Side-chain chemistry at a nanobody interface with a UPF0033 domain

A protein surface that mixes nonpolar side chains with charged ones poses a chemical dilemma, because a binder must shield the former from water without leaving the latter buried and unpaired. The largely helical site considered here, on a UPF0033 domain-containing protein, placed methionine, isoleucine and tryptophan among lysine, arginine and aspartate.

Target sequence: MTSDQMLDVTGLACPMPIIRTKKKMNDLAEGQVLEIHATDKGAKADLAAWAKSSGHELITQTEEGHVLKFWVRKGS

Starting nanobody (VHH): EVQVVESGGGLVQPGGSLRLSCAASGFTLTNTKPVTAWYRQAPGNQHERVAIIIDDSLPLYRDSVKGRFTISRDNAKNTGYLQMNSLKSEDTAVYYCATFQVFLGPDDSAIRYWGQGTQVTVSS

Structure prediction before any mutation:
């Protein structure tokens, strides 16, 4: 899965993955894809809910070992 | 010194409502973002986060409470709230407020402060 920018929030606990993801999304333009790497198990539900409520699209997510990876397309 | 105090727990019947409060004091709000979260723990279970609100504008909920619970913050009072409606027996737990002081900068960080917990019992 390709992405326009990547954010590494591995090793960070609540609420930092969401806070940094929200901040980083401001650097993207509409339609661009942010790739996020996290180890906090709660990040899956948080990022899915955040993307939906913010008008973004969670394209896909994977888990490779302890690392969760998310691809979110910036909406309007 | 930072203090976090929960209130509003109690005994209710299924279908009832409660409003929990989480008063935080001793925080500086300069160059920080206030974040409130509510966790709960029933006997024999792990802590689970019920809801979190970031910047008083981004509420996120556990699926099992979405549509029934509403999290909010009054930033002027540095107080968070959890309005719990349509309560079910499975909502019975000790509810804990977590208040985060988030320091914004080149290397953002957060310090988490817990309240003492407030018992919510939904009896049928």
């Amino acid at each position: 899965m390709t992405s326009d920018q990547m954010l590494d929030v591995t090793g960070l606990a609540c609420p930092m993955p969401i806070i940094r993801t929200k901040k980083k999304m401001n650097d993207l333009a509409e339609g661009q894809v942010l790739e996020i790497h996290a180890t906090d198990k709660g990040a899956k539900a948080d990022l899915a809910a955040w993307a939906k409520s913010s008008g973004h699209e969670l394209i896909t997510q994977t888990e490779e070992g302890h690392v969760l990876k998310f691809w979110v397309r910036k909406g309007s | 010194e930072v203090q976090v105090v929960e209130s509003g727990g109690g005994l209710v019947q299924p279908g009832g409502s409660l409003r929990l409060s989480c008063a935080a004091s001793g925080f500086t709000l300069t160059n920080t973002k206030p974040v409130t979260a509510w966790y709960r723990q029933a006997p024999g279970n792990q802590h689970e986060r019920v809801a979190i609100i970031i910047d008083d504008s981004l509420p996120l909920y556990r699926d099992s409470v979405k549509g029934r619970f509403t999290i909010s913050r009054d930033n002027a009072k540095n107080t968070g709230y959890l309005q719990m409606n349509s309560l079910k027996s499975e909502d019975t737990a000790v509810y804990y407020c977590a208040t985060f002081q988030v320091f914004l900068g080149p290397d953002d960080s957060a310090i988490r402060y817990w309240g003492q917990g407030t018992q919510v019992t939904v009896s049928s």

Nothing was measured in a laboratory; structures and outcomes alike were computed. Residues were numbered sequentially along each chain, and each design was made from, and compared with, the best so far, termed the template.

At the outset, binder V35 in CDR1 rested on target P15. In CDR2, I54 met target I18 and I19, L58 and L60 lay against target W50, and D55 paired with target K22. In CDR3, F100 covered target C14 and P15, V102 covered target M16 and I19, and D107 and D108 paired with target R20 and K23, respectively. Framework R49 formed a salt bridge with target D46.

The predicted effect of L58K, D108S and S109R on binding was a reduction. The design could not be placed reliably, so its contacts were unknown. It gave up the leucine on target W50 and the acid beside target K23, and its added positive charge probably suited this basic surface poorly.

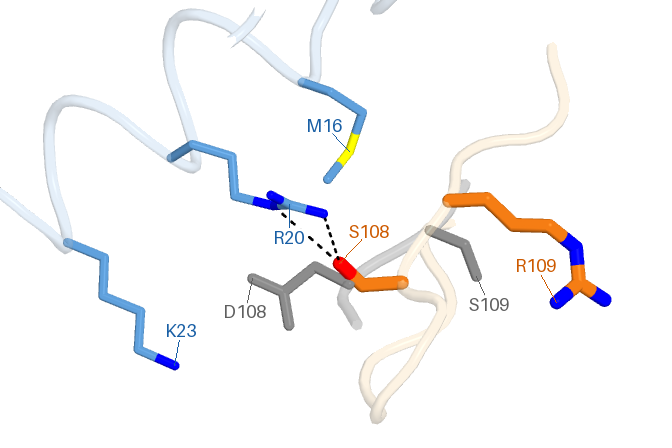
D108S and S109R near target M16, R20 and K23, with old side chains gray, new ones orange and target residues blue. Throughout, dashed lines are the polar contacts of just the one model drawn; the text goes by what most predictions agree on, which may be fewer bonds.

With V35G, L58Y, F100S and G105N in place, the binder was expected to bind far worse, and no dependable pose emerged. Glycine and serine offered little to replace the valine and phenylalanine over target P15, a plausible but unisolated cause.

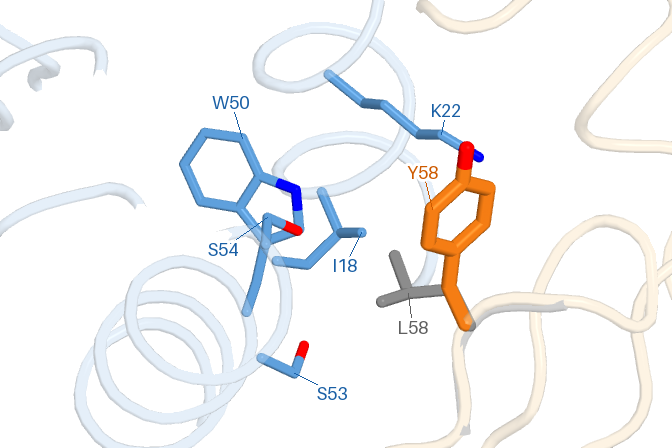
L58Y, laid onto the earlier design's pose, near target I18, K22 and W50.

When L60N, V102F, D107E and D108F were applied, predicted binding went down. The orientation was uncertain, although a polar amide may have served poorly beside target W50, and the phenylalanines may have crowded the helix bearing target M16, I19 and R20.

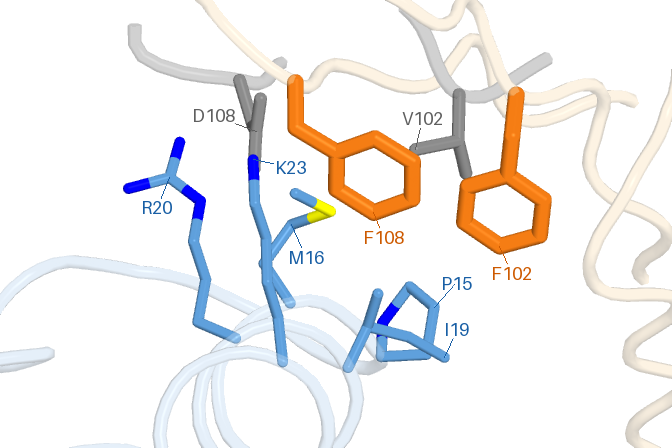
D108F and V102F near target M16, I19, R20 and K23.

The F100W and P106G design was computed to perform on par with the template. Tryptophan preserved the packing on target C14 and P15 and added a hydrogen bond to the C14 backbone, while binder I54 lost target I19. Position 106 made no lasting contact. A larger aromatic ring thus seemed acceptable, but the template was retained.

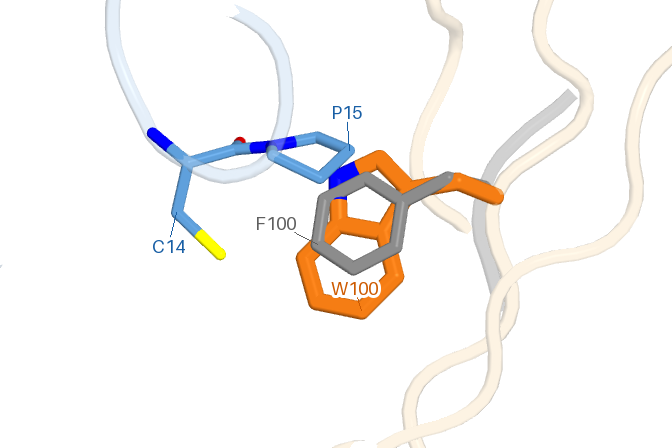
F100W beside target C14 and P15.

L60V, F100P and G105P sent predicted binding far below the template and left the pose unresolved. The design removed the ring over target C14 and P15 and shortened the side chain against target A49 and W50; the prolines may also have distorted CDR3.

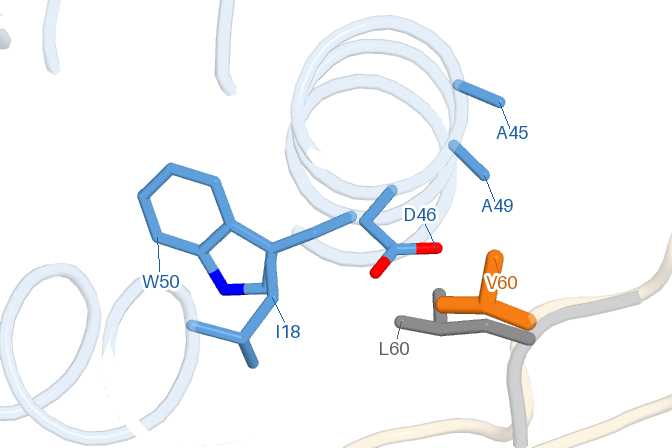
L60V, laid onto the earlier design's pose, near target D46, A49 and W50.

The modelled effect of D56E and P59K was an improvement, and this design became the template. Neither position touched the target consistently, before or after. Binder S57 gained a hydrogen bond to target K22 and binder D107 lost its salt bridge with target R20, so the benefit was presumably indirect, perhaps through the shape of CDR2.

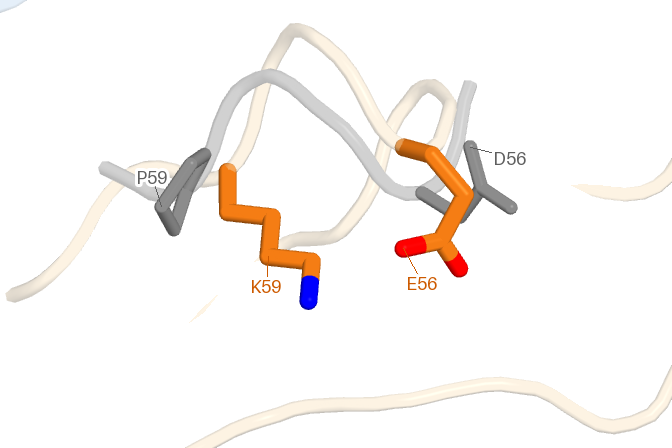
D56E and P59K, with no target residue close enough to be drawn.

With I54V, D107E, D108A and A110S, predicted binding was about the same, and the template stood. Valine kept target I19 but lost I18, while E107 only grazed target R20. A108 traded contacts with target M16 and R20 for L12, and binder D55 lost its salt bridge. A new hydrogen bond from S110 to the target C14 backbone may have compensated.

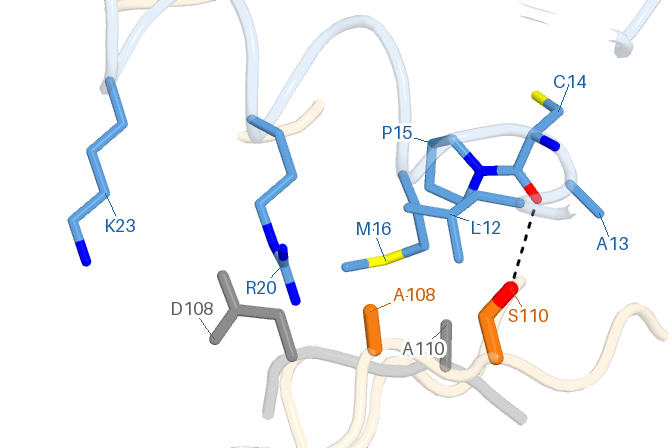
D108A and A110S near target L12, C14, M16 and R20.

When S57E, L58E and V102F were introduced, predicted binding fell sharply, with no trustworthy pose. Binder L58 had nestled among target I18, K22 and W50, where burying a carboxylate would probably be costly. Replacing the serine bonded to target K22, or enlarging the valine on target M16 and I19, could also have contributed.

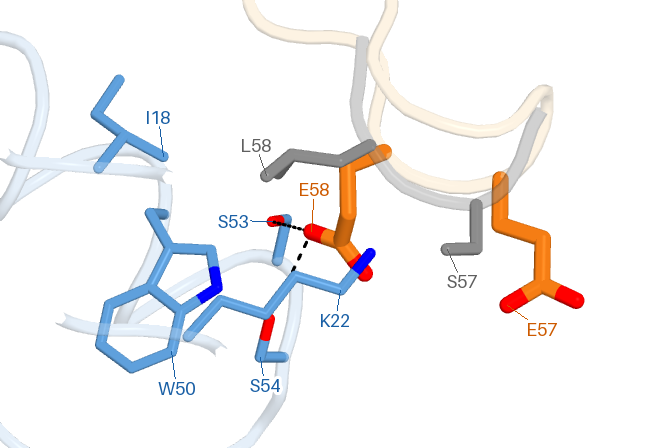
L58E and S57E near target I18, K22 and W50.

The V35M and D107Q design was predicted to perform worse than the template. Methionine extended the packing from target P15 to I19, glutamine remained marginal at target R20, and binder G105 gained a backbone hydrogen bond to target K23. However, binder I54, S57 and L60 lost their respective contacts with target I19, K22 and A49, suggesting that the longer side chain unsettled CDR2.

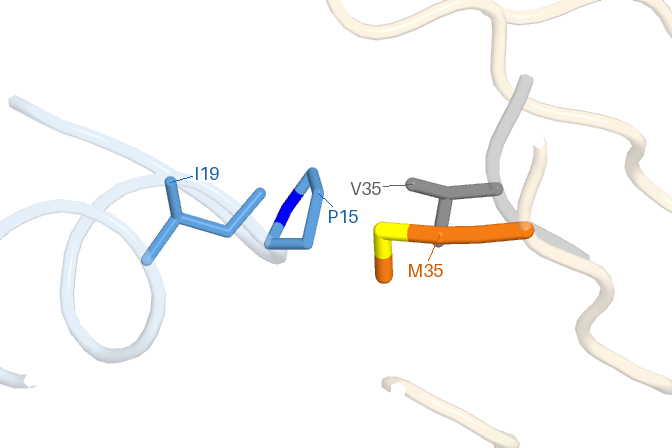
V35M beside target P15 and I19.

K33Y, L104P and D108V raised predicted binding and were carried forward. Valine surrendered the aspartate's salt bridge with target R20 but kept the backbone hydrogen bond, and lay against target M16 and K23. Binder D107 took over that salt bridge, and G105 gained a backbone hydrogen bond to target K23. Y33 only brushed target I19, P104 made no stable contact, and some packing on target P15, M16 and W50 was lost elsewhere. Position 108 apparently needed no charge, since a nonpolar group could use methionine and the hydrocarbon stem of lysine.

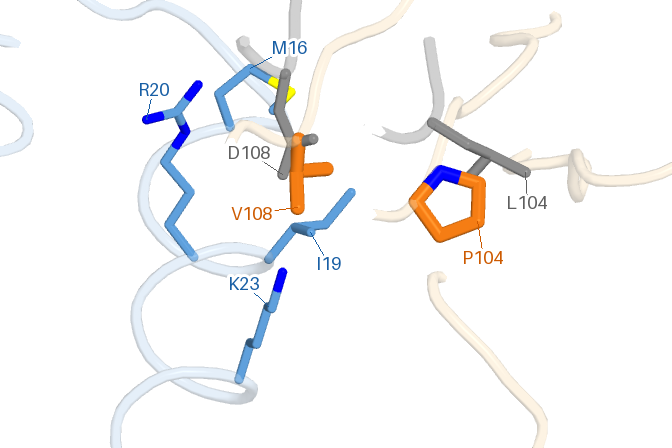
D108V and L104P near target M16, I19, R20 and K23.

The predicted effect of S109N and A110D was a large reduction. N109 lost a faint contact with target M16, whereas D110 packed against it and formed a salt bridge with target R20. The pose shifted, however, separating binder D107 from target R20 and binder V108 from target M16. The new acid may have competed for the arginine at the expense of the overall fit.

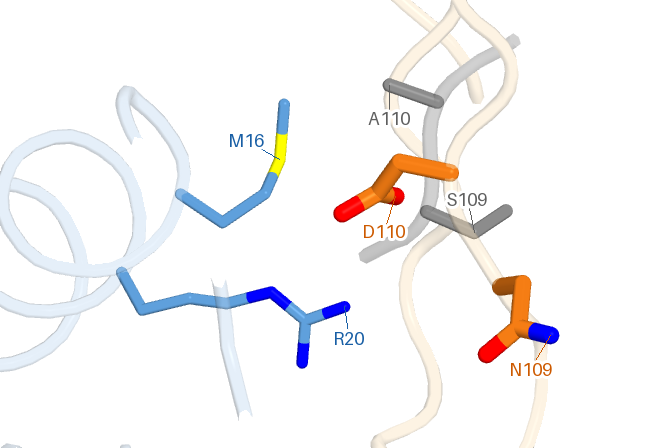
A110D and S109N near target M16 and R20.

With S57D and A110S in place, the binder was expected to bind much as before, and the template was kept. The hydrogen bond from position 57 to target K22 disappeared, suggesting that it was dispensable, and S110 merely skimmed target P15 and M16.

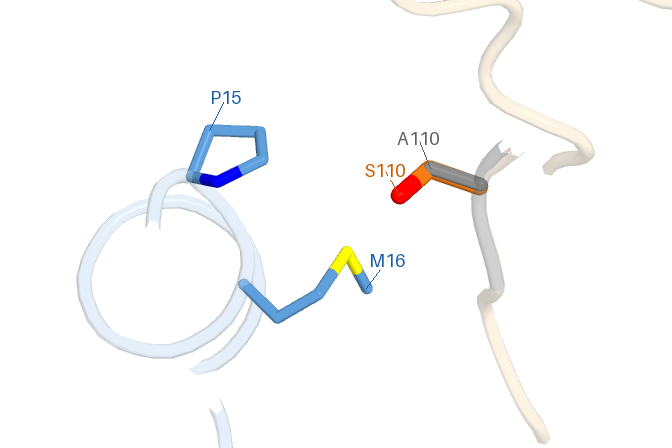
A110S near target P15 and M16.

When L29D, P34L, V35I and S57D were applied, predicted binding went up, giving a new template. Isoleucine packed against target I19, which valine had scarcely reached, although binder I54 lost that same contact. D57 exchanged the bond to target K22 for a light touch on S53, and positions 29 and 34 had no persistent contacts. The extra carbon at 35 offered the most direct explanation, but was not tested alone.

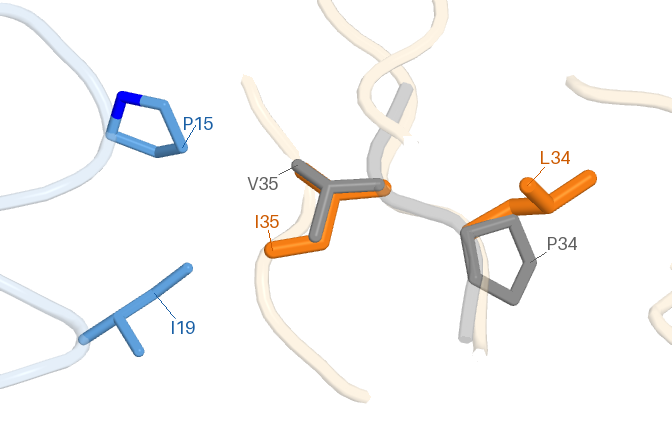
V35I and P34L near target P15 and I19.

The I35Y, L60H and F100E design was computed to perform far worse than the template and had no reliable placement. More polar groups replaced the side chains on target I19, D46 and the C14–P15 loop. A charge in place of the ring over that loop was probably especially unfavorable.

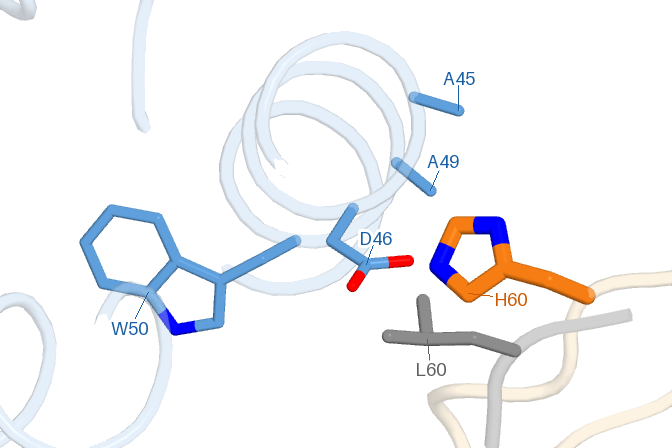
L60H near target D46, A49 and W50.

I35V, D57G, K59P and V108E lowered predicted binding greatly. Valine met target P15 instead of I19, and G57 and P59 made no lasting contact. Glutamate kept the backbone hydrogen bond to target R20 but traded packing on I19 and R20 for M16. Binder L58 lost target I18 and D107 lost its salt bridge, although binder I54 and L60 gained packing. Poorer coverage of the target helix by positions 35 and 108 was a plausible cause.

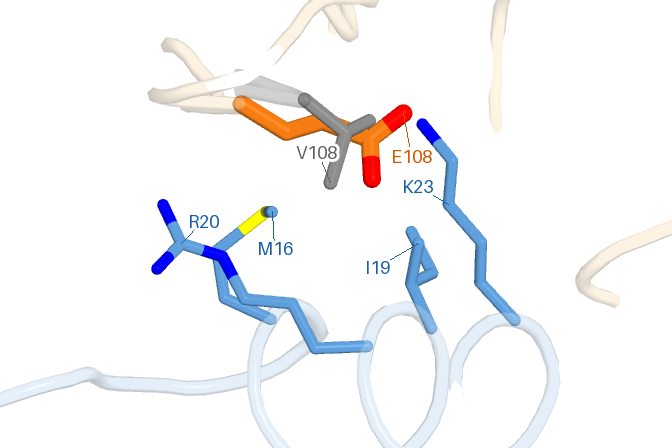
V108E near target M16, I19, R20 and K23.

The modelled effect of L58K and V108Q was a steep reduction, and the pose was undetermined. Both mutations replaced branched hydrocarbons with flexible polar chains, which presumably fitted poorly against target I18 and W50 at one position and target I19 and R20 at the other.

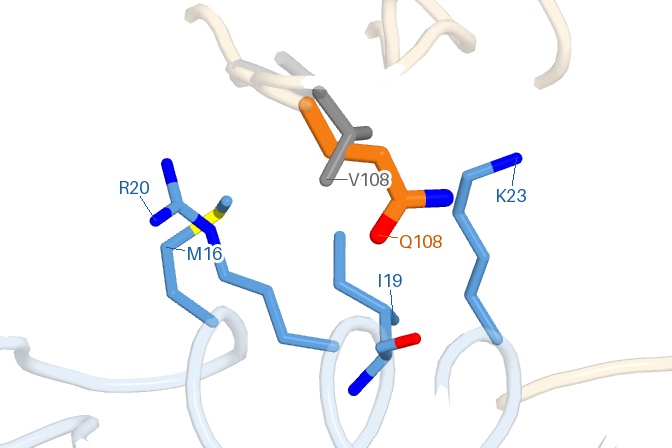
V108Q near target M16, I19, R20 and K23.

With Y33N, L60F and V108I, expected binding was essentially unchanged, and the template stayed. Phenylalanine reached beyond target D46 to I18, A49 and W50, while isoleucine covered target M16, I19 and K23 and kept the backbone hydrogen bond. Position 33 lost its slight contact and binder D107 its salt bridge. Broader packing was therefore accommodated without net gain.

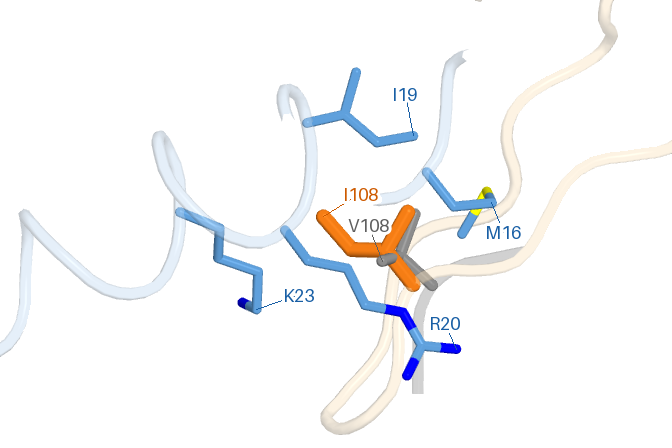
V108I near target M16, I19, R20 and K23.

When Y33S, D55N, L58I and D107N were introduced, predicted binding declined. The neutral amides could not sustain the salt bridges with target K22 and R20, and S33 no longer grazed target I19. I58 held target K22 and W50 but missed I18. Lost charge, altered branching or both may have been responsible.

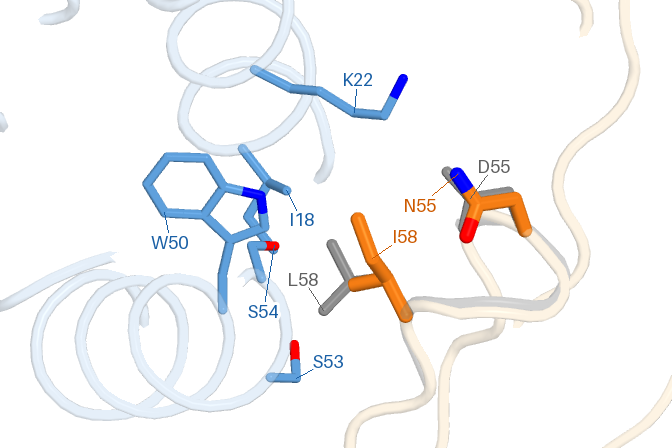
L58I and D55N near target I18, K22 and W50.

The I52N, L58Y and G105W design was predicted to perform far worse, with no credible pose. Binder I52 had only bordered target C14 and P15. Tyrosine may have overfilled the leucine's place beside target W50, and tryptophan may have hindered the close backbone approach that glycine had made to target K23.

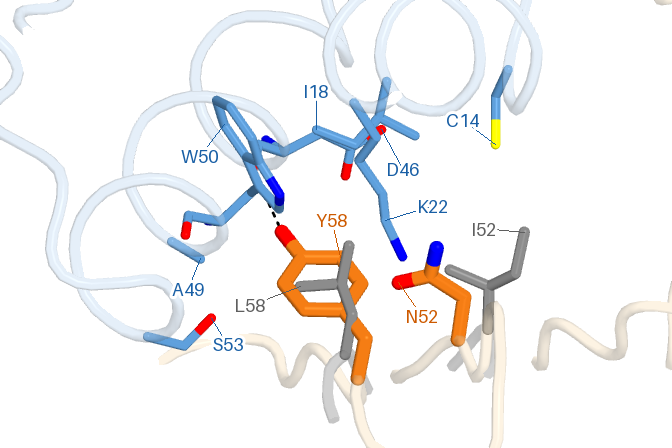
L58Y and I52N near target C14, I18, K22 and W50.

The best design overall carried L29D, K33Y, P34L, V35I, D56E, S57D, P59K, L104P and D108V. It was predicted to bind far better than the starting nanobody, with moderate confidence in the modelled interface.

Final sequence: EVQVVESGGGLVQPGGSLRLSCAASGFTDTNTYLITAWYRQAPGNQHERVAIIIDEDLKLYRDSVKGRFTISRDNAKNTGYLQMNSLKSEDTAVYYCATFQVFPGPDVSAIRYWGQGTQVTVSS

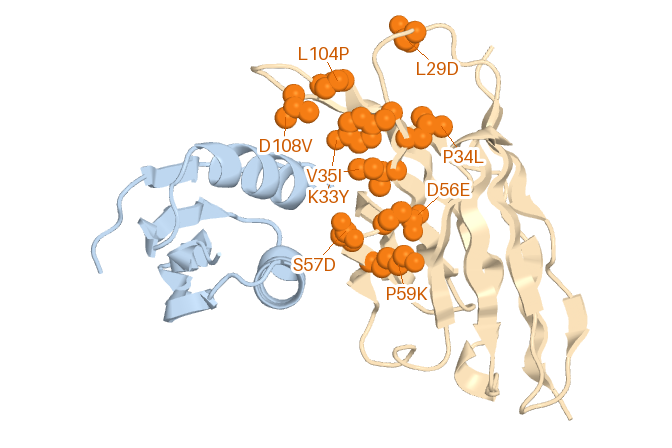
The whole final complex, with the target pale blue, the binder pale orange and side chains that differ from the start as orange spheres.

The predictions favored a nonpolar core with complementary charges around it, although every design combined mutations, so individual preferences remained inferences. The core called for leucine at binder position 58 against target I18, K22 and W50, an aromatic ring at 100 over target C14 and P15, and isoleucine at 35 and valine at 102 on target I19. Valine or isoleucine suited position 108, leucine or phenylalanine suited 60, and binder I54 covered target I18. Around these, binder R49, D55 and D107 paired with target D46, K22 and R20, although either acid's salt bridge could sometimes be lost without net cost, and binder G105 made a backbone hydrogen bond to target K23. Binder E56 and K59 were favored together despite lacking steady contacts. The predictions disfavored designs that replaced L58, removed the ring at 100, put phenylalanine at 102, substituted G105, or placed glutamate or glutamine at 108 or aspartate at 110.